Changes to a nanobody against Staphylococcus aureus UreF

Target, urease accessory protein UreF from Staphylococcus aureus (possibly one domain of it): ETYMQRNVIHDEQTFIAWLKMFLTEQLTYSDGLAMRLVYDALENNDAQKVLKIDKLLFVQNLPKETRVGAKQMGTRMVKLALELYDSEWITWYHQQMKEKHAKLNPAICFTMLGHHLGVDIETIIDYYLYQNVS

Starting nanobody, numbered sequentially along the chain: QVQLVESGGGLVQAGGSLRLSCVVSGSLSSVIVAGWYRQAPGKQRELVAAIFSSGGTSYVDSVKGRFTISKDNAKKTVYLQMNSLKPEDTADYFCNLIFSSKGEGSVWGQGTQVTVSS

Co-folded model of the target and the binder:
């Protein structure tokens, strides 16, 4: 048995339910911590810390496909945000990608957008994680 | 269109000071972020300091407390005041301007060399 919580996992349905909960908890912990750190960096005008967190998130996406997918999503999110909003942080972040100093992570971009709109960090994190679970 | 001219580099002893200037041929009013970058021999160009249109500033850890970025809209100039210089600060320094969020433009200067001797 390699089934987590052996008492609960007895068939395909309970295994799938466990897997969804496990993946949701992993996403919540990793992305939520990073988004909180980014938000604090924005509040303190710490552009270097944003770049450090961008790099950390990129190297923590172990499967190559996950790293490529996150960069592609981040790129699309930045472009849409810049069409709709005049955010100096997102503009700067996009330029850092062009200069190869950043990989563009959707969690970072979403945090910058919420910060620009005056949303508190807990609400930003909750909404971002809801989008990724559904 | 918009062009940048950096100046103020040179040879200075450790502990000394230099002020870099980045004079802009156009208006600073549309600049979202101005920054100074540096590139040491054999290394990638790195961000040193940035100043946002909102007035916020950011610095790489190794220069905090020693370097100050500022701008003067009337003189169309972005400055980098470098104090307590160290040999590790030796590099080519480049000014970079990022314009309007709806324009995907940035402009780089040609660079000015800073050499810090011990």
């Amino acid at each position: 048995e390699t089934y987590m919580q052996r008492n609960v996992i007895h068939d395909e349905q309970t295994f799938i339910a466990w897997l969804k909960m496990f993946l949701t908890e992993q996403l919540t912990y990793s992305d939520g911590l990073a988004m909180r750190l980014v938000y604090d960096a924005l509040e303190n005008n710490d552009a270097q810390k944003v770049l450090k967190i961008d790099k950390l998130l990129f190297v923590q996406n172990l499967p190559k496909e996950t790293r490529v997918g996150a960069k592609q999503m981040g790129t699309r999110m930045v472009k849409l945000a810049l069409e709709l909003y005049d955010s100096e942080w997102i503009t700067w972040y996009h330029q850092q990608m062009k200069e190869k100093h950043a990989k563009l992570n959707p969690a970072i971009c979403f945090t910058m957008l919420g910060h620009h709109l005056g949303v508190d960090i807990e609400t930003i994190i909750d909404y971002y994680l809801y989008q990724n679970v559904s | 269109q918009v062009q940048l001219v950096e100046s103020g580099g040179g040879l200075v002893q450790a502990g000394g000071s230099l002020r870099l200037s980045c004079v802009v041929s156009g208006s600073l009013s549309s600049v979202i972020v101005a920054g100074w970058y540096r590139q040491a021999p054999g290394k990638q160009r790195e961000l040193v300091a940035a100043i946002f249109s909102s007035g916020g500033t950011s610095y790489v850890d190794s220069v905090k407390g020693r370097f100050t970025i500022s701008k003067d809209n009337a003189k169309k100039t972005v400055y980098l005041q470098m104090n307590s210089l160290k040999p590790e600060d030796t590099a080519d320094y480049f000014c970079n301007l990022i314009f309007s969020s709806k324009g995907e433009g940035s402009v780089w200067g040609q660079g000015t060399q800073v050499t810090v001797s011990s």

Every structure and every statement about binding here comes from computation rather than measurement.

1. F52→M/S54→K/Y59→F, all in CDR2, lowered predicted affinity relative to the starting nanobody, which remained the current lead. F52 had rested against target E88, W89 and W92, S54 had hydrogen-bonded to E88 through both backbone and side chain, and Y59 had only grazed target Q48. The design could not be placed reliably on UreF, and no single change could be blamed.

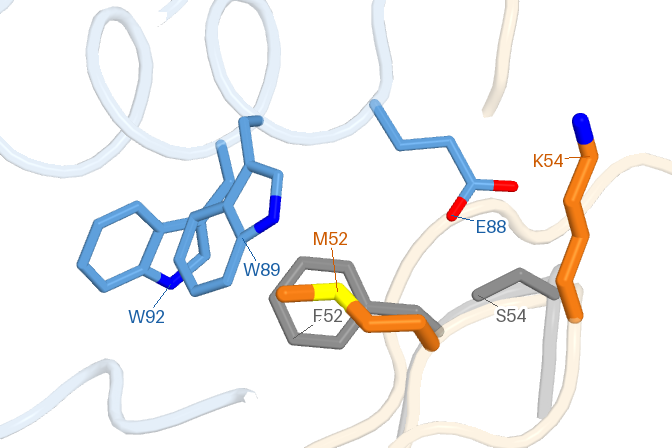
F52→M/S54→K is shown near target E88, W89 and W92, with old side chains gray, new ones orange and target residues blue. Only one of the repeated predictions is pictured each time, with dashes for its possible hydrogen bonds; the text goes by what most predictions agree on, which may be fewer bonds.

2. With V33→M/S58→L/K102→R, one change in each CDR, predicted affinity fell. V33 had touched target W92, S58 had hydrogen-bonded to the backbone of target N45 and A47, and K102 had brushed target L82. Leucine lacks serine's hydroxyl, which may have contributed, but the modelled binding position was too uncertain to show the new contacts.

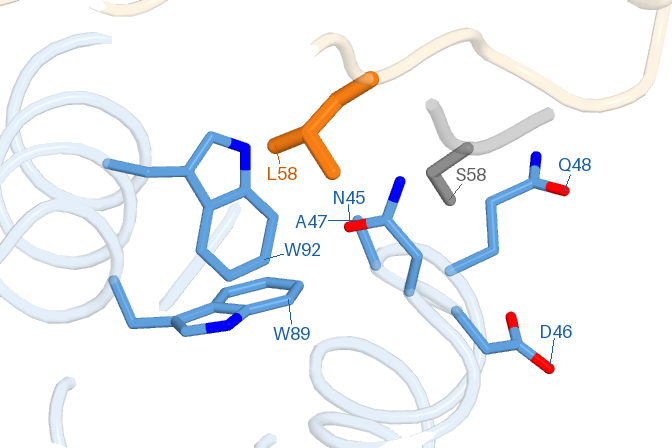
S58→L is shown with target N45, A47, Q48 and their neighbors.

3. F52→M alone also reduced predicted affinity. Methionine still reached target E88 and W89 but no longer W92. Elsewhere, binder I98 lost contact with W92, and binder W108 lost its hydrogen bond to target E99. A broad, rigid ring probably fits this tryptophan-rich helical surface better than a thin, flexible chain.

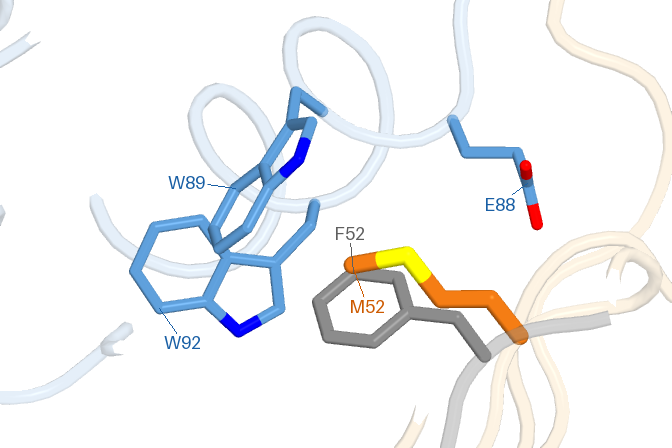
F52→M is shown beside target E88, W89 and W92.

4. F52→L/S58→D/F99→P sent predicted affinity sharply down, and no dependable complex emerged. The design removed the ring facing the target's tryptophans and put a negative charge where serine had bonded to the target backbone. F99 had scarcely met target T91, but proline could have reshaped CDR3. Any of these might explain the fall.

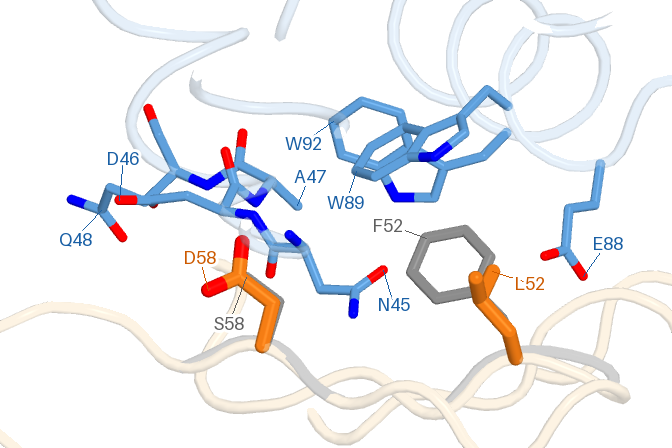
F52→L/S58→D is overlaid on the current lead's pose, near target N45, A47, E88, W89 and W92.

5. S54→R left predicted affinity about the same and was not kept. Arginine lay against target E88 without the hydrogen bonds serine had made, while binder L47 gained a backbone hydrogen bond to target Q48, perhaps offsetting the loss. Placing a positive side chain beside a glutamate was not enough to produce a salt bridge.

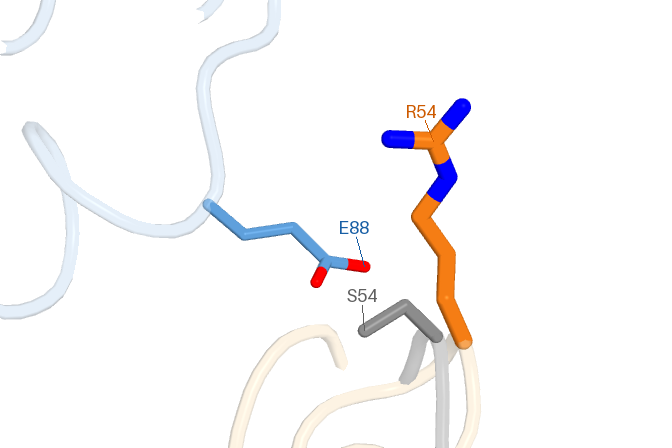
S54→R is shown next to target E88.

6. After S106→D in CDR3, predicted affinity was essentially unchanged, and the current lead stayed. Aspartate preserved serine's hydrogen bond to target Q95 and added a salt bridge with target K98. However, binder I98 shifted from target W92 to T91, and binder W108 stopped hydrogen-bonding to target E99. The gains and losses seem to have cancelled.

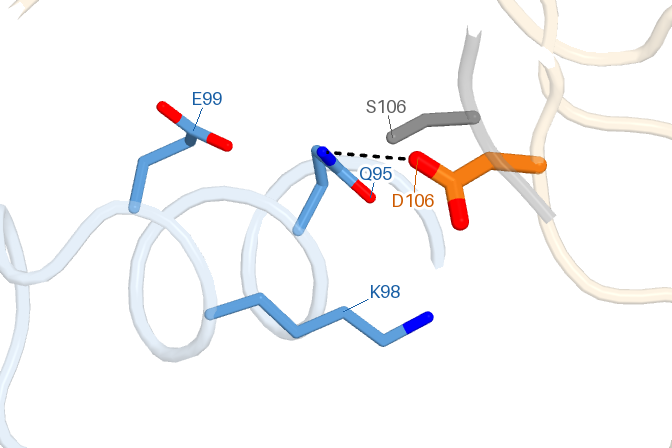
S106→D is shown with target Q95, K98 and E99.

7. S106→E caused a large fall in predicted affinity. Serine had sat against target Q95, whereas the glutamate design found no convincing position. Because aspartate had been tolerated, negative charge alone was an unlikely cause. The extra methylene may have carried that charge too near target E99.

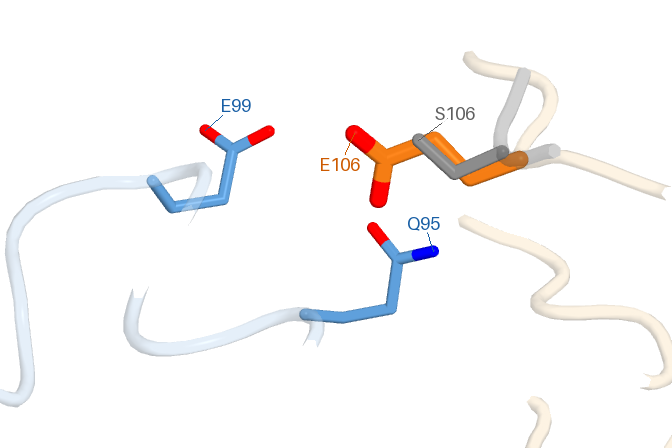
S106→E is shown near target Q95 and E99.

8. Under F52→H/S58→Y/S101→E, predicted affinity dropped steeply. The design offered the target's tryptophans a more polar ring, replaced a small backbone-bonding side chain with a bulky one, and added charge where S101 had skimmed target L82 and T91. With no trustworthy model of the complex, the effects of these combined changes could not be separated.

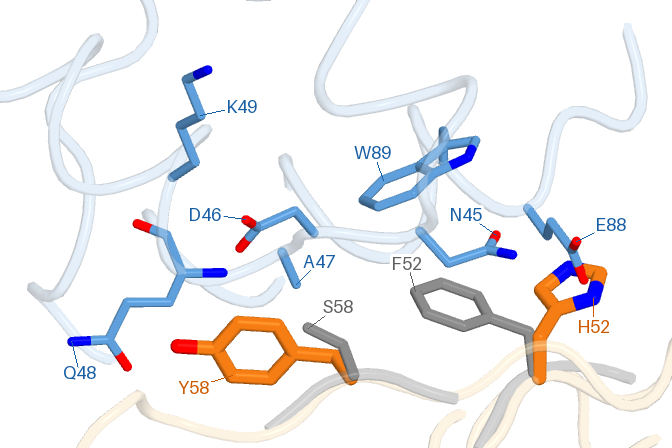
F52→H/S58→Y is overlaid on the current lead's pose, near target N45, A47, E88 and W89.

9. S101→T, in CDR3, lowered predicted affinity. Serine had made only glancing contact with target L82 and T91, and threonine held no consistent contact at all. So small a difference at the interface does not explain the result.

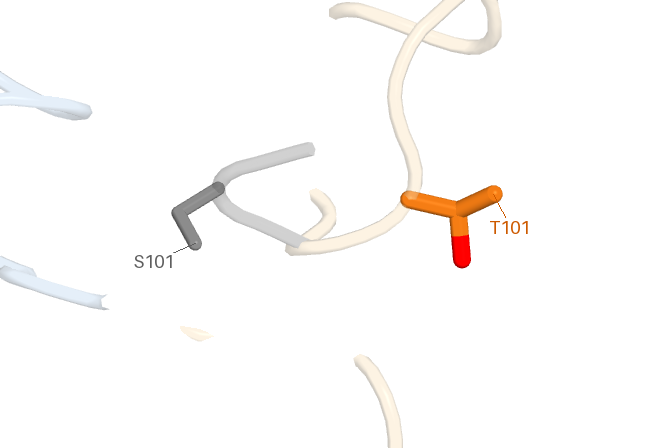
S101→T is shown with the old binder laid onto the new pose and no target residue close enough to draw.

10. With S58→N, predicted affinity rose, and this design became the current lead. Asparagine leaned on target A47 instead of hydrogen-bonding to the backbone there. Binder I32, V33 and Y37 gained contacts with target D86, T91 and E99, respectively. Meanwhile, binder I98 left target W92, and binder S106 and W108 lost their hydrogen bonds to target Q95 and E99. Such scattered effects suggest that the benefit came from the whole nanobody settling differently.

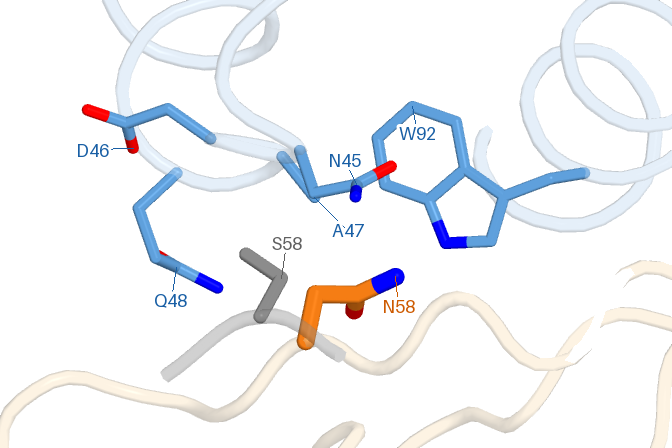
S58→N is shown with target N45, D46, A47, Q48 and W92.

11. Adding S106→Y to the new lead made predicted affinity fall sharply. Serine had by now only a faint contact with target Q95, and the tyrosine design could not be positioned with confidence. One possibility is that the arrangement adopted with binder N58 could not accommodate a large ring here.

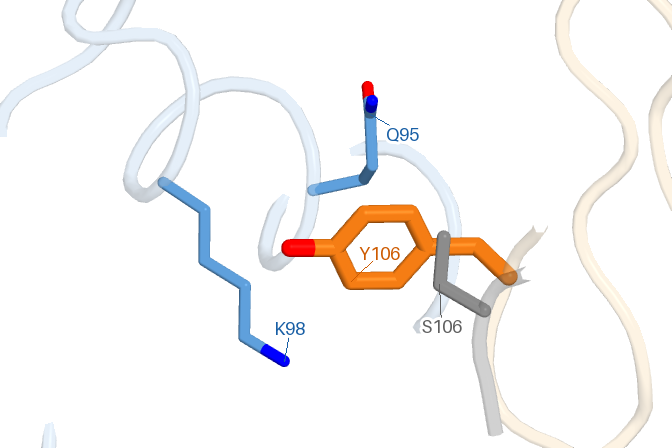
S106→Y is shown beside target Q95 and K98.

12. I32→F, in CDR1, brought predicted affinity down. Isoleucine had touched target D86, E88 and T91, while phenylalanine touched E88 and W89. Binder N58 gained contacts with target D46 and Q48, and binder S106 regained its bond to target Q95. Against that, binder V33 and L47 lost contact with target T91 and W92, respectively, and binder S54 lost a hydrogen bond to E88. The larger ring probably disturbed more than it added.

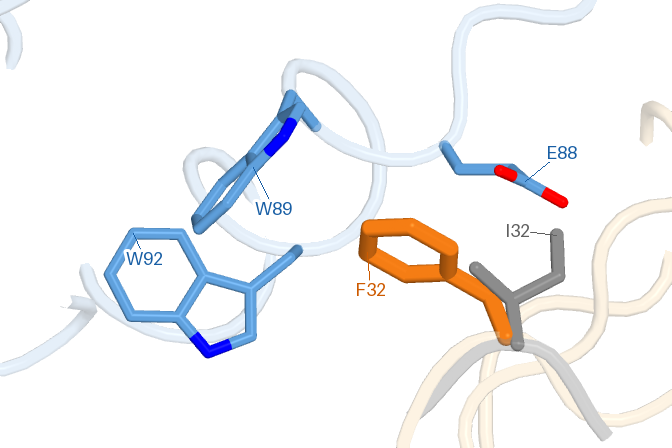
I32→F is shown near target E88, W89 and W92, with the old binder laid onto the new pose.

13. I32→V/N58→S/S106→Y raised predicted affinity, and all three changes passed into the current lead. Valine touched only target E88, and the restored S58 again hydrogen-bonded to the backbone of target N45 and A47. Y106 lay along target Q95, K98 and E99 and hydrogen-bonded to E99, a natural role for a ring with a polar tip among long polar side chains. Binder I98 returned to target W92, binder W108 bonded to E99 again, and binder D61 gained a backbone hydrogen bond to target Q48. No single change could take the credit, but the tyrosine that had been costly in design 11 fitted in this setting.

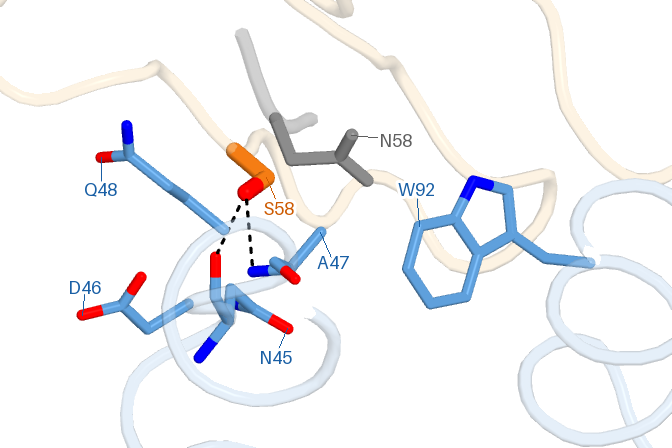
N58→S is shown with target N45, D46, A47, Q48 and W92.

14. N96→D, at the base of CDR3, reduced predicted affinity. Asparagine had lightly touched target Q95, and aspartate made no lasting contact. Binder W108 came away from target E99, and binder R45 lost its backbone hydrogen bond to target H101. A new negative charge may have been unwelcome near the part of the helix bearing E99.

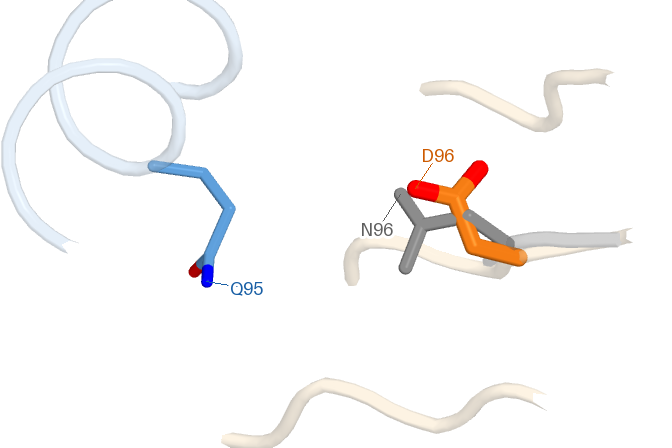
N96→D is shown next to target Q95.

15. When S58→N was tried on this lead, predicted affinity fell steeply. The change removed the hydroxyl that bonded to target N45 and A47, and no reliable binding position remained. Asparagine had helped in design 10, alongside binder S106, but both designs pairing it with Y106 (11 and 15) fared badly. N58 and Y106 may favor incompatible placements of the nanobody, a reason to retest any change when its background differs.

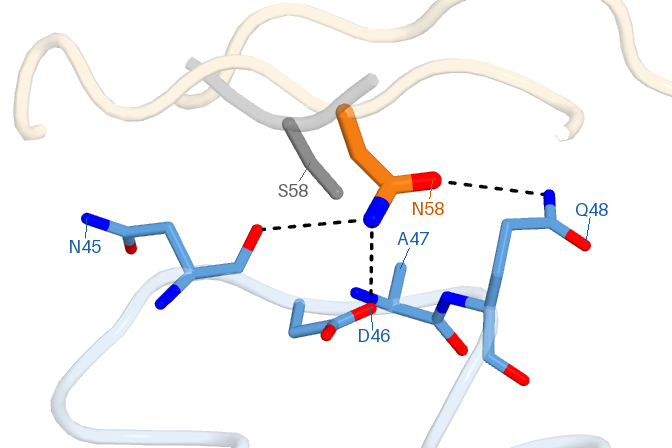
S58→N is shown near target N45, D46, A47 and Q48.

16. Y106→F produced a large drop in predicted affinity. Phenylalanine retained the ring that had lain along target Q95, K98 and E99 but lacked the hydroxyl that bonded to E99. This points to the hydroxyl as important in this lead, although the new complex was too uncertain to confirm why.

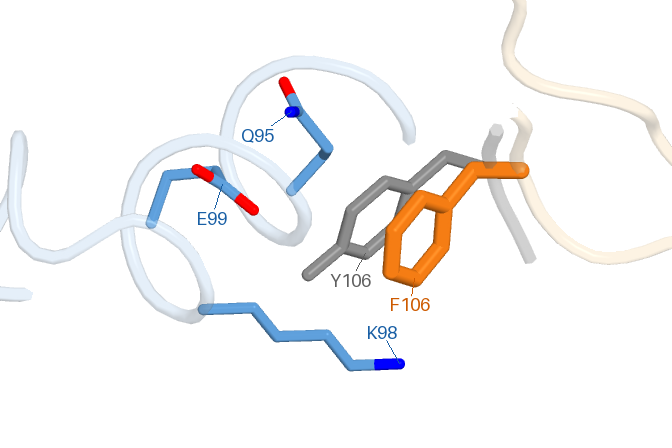
Y106→F is overlaid on the current lead's pose, beside target Q95, K98 and E99.

17. With T57→I in CDR2, predicted affinity rose, and the change was kept. Both side chains merely grazed target N45, so direct contacts do not explain the gain. Binder Y37 acquired a hydrogen bond to target W92, hinting at an indirect adjustment of the fit.

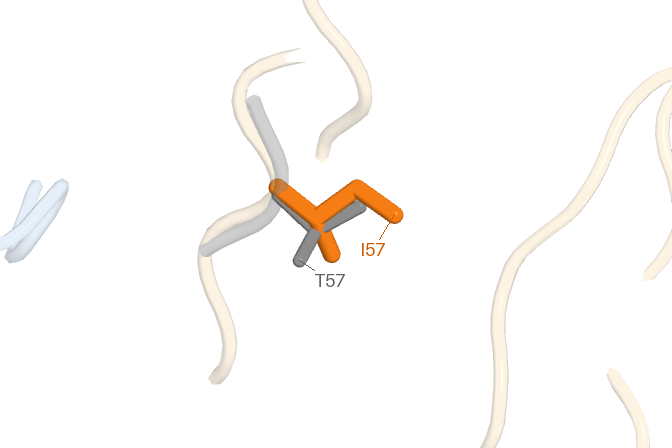
T57→I is shown with no target residue close enough to draw.

Design 17 was the best overall. It differed from the start by I32→V/T57→I/S106→Y, with much higher predicted affinity and a confidently modelled interface.

Final nanobody: QVQLVESGGGLVQAGGSLRLSCVVSGSLSSVVVAGWYRQAPGKQRELVAAIFSSGGISYVDSVKGRFTISKDNAKKTVYLQMNSLKPEDTADYFCNLIFSSKGEGYVWGQGTQVTVSS

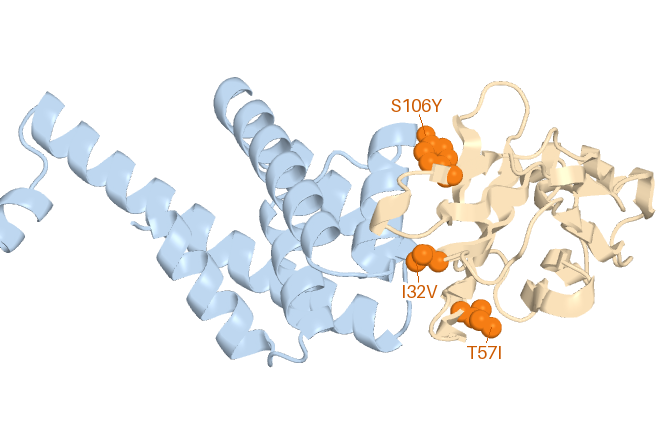
The whole final complex is shown with UreF pale blue, the nanobody pale orange and the side chains of I32→V/T57→I/S106→Y as orange spheres.

The predictions favor a binder that covers the UreF helix from E88 to E99. At one end, they favor phenylalanine at binder position 52 against target E88, W89 and W92, with aliphatic V33 and I98 also meeting W92. Binder S53 and S54 supply hydrogen bonds to E88, although arginine was tolerated at 54, and position 32 suits valine or isoleucine. At the other end, they favor tyrosine at 106, reaching target Q95, K98 and E99, when paired with serine at 58 against the backbone of target N45 and A47. Isoleucine is preferred to threonine at 57, for unclear reasons.

The nanobody's framework also carries the modelled interface: Y37 meets target W92, Q96 and H101, R45 meets H101, W108 meets E99, V60 meets Q48, and D61 forms a salt bridge with target K52. In the binder, the predictions disfavor methionine at 52, phenylalanine at 32, aspartate at 96, threonine at 101, glutamate or phenylalanine at 106, and the pairing of N58 with Y106.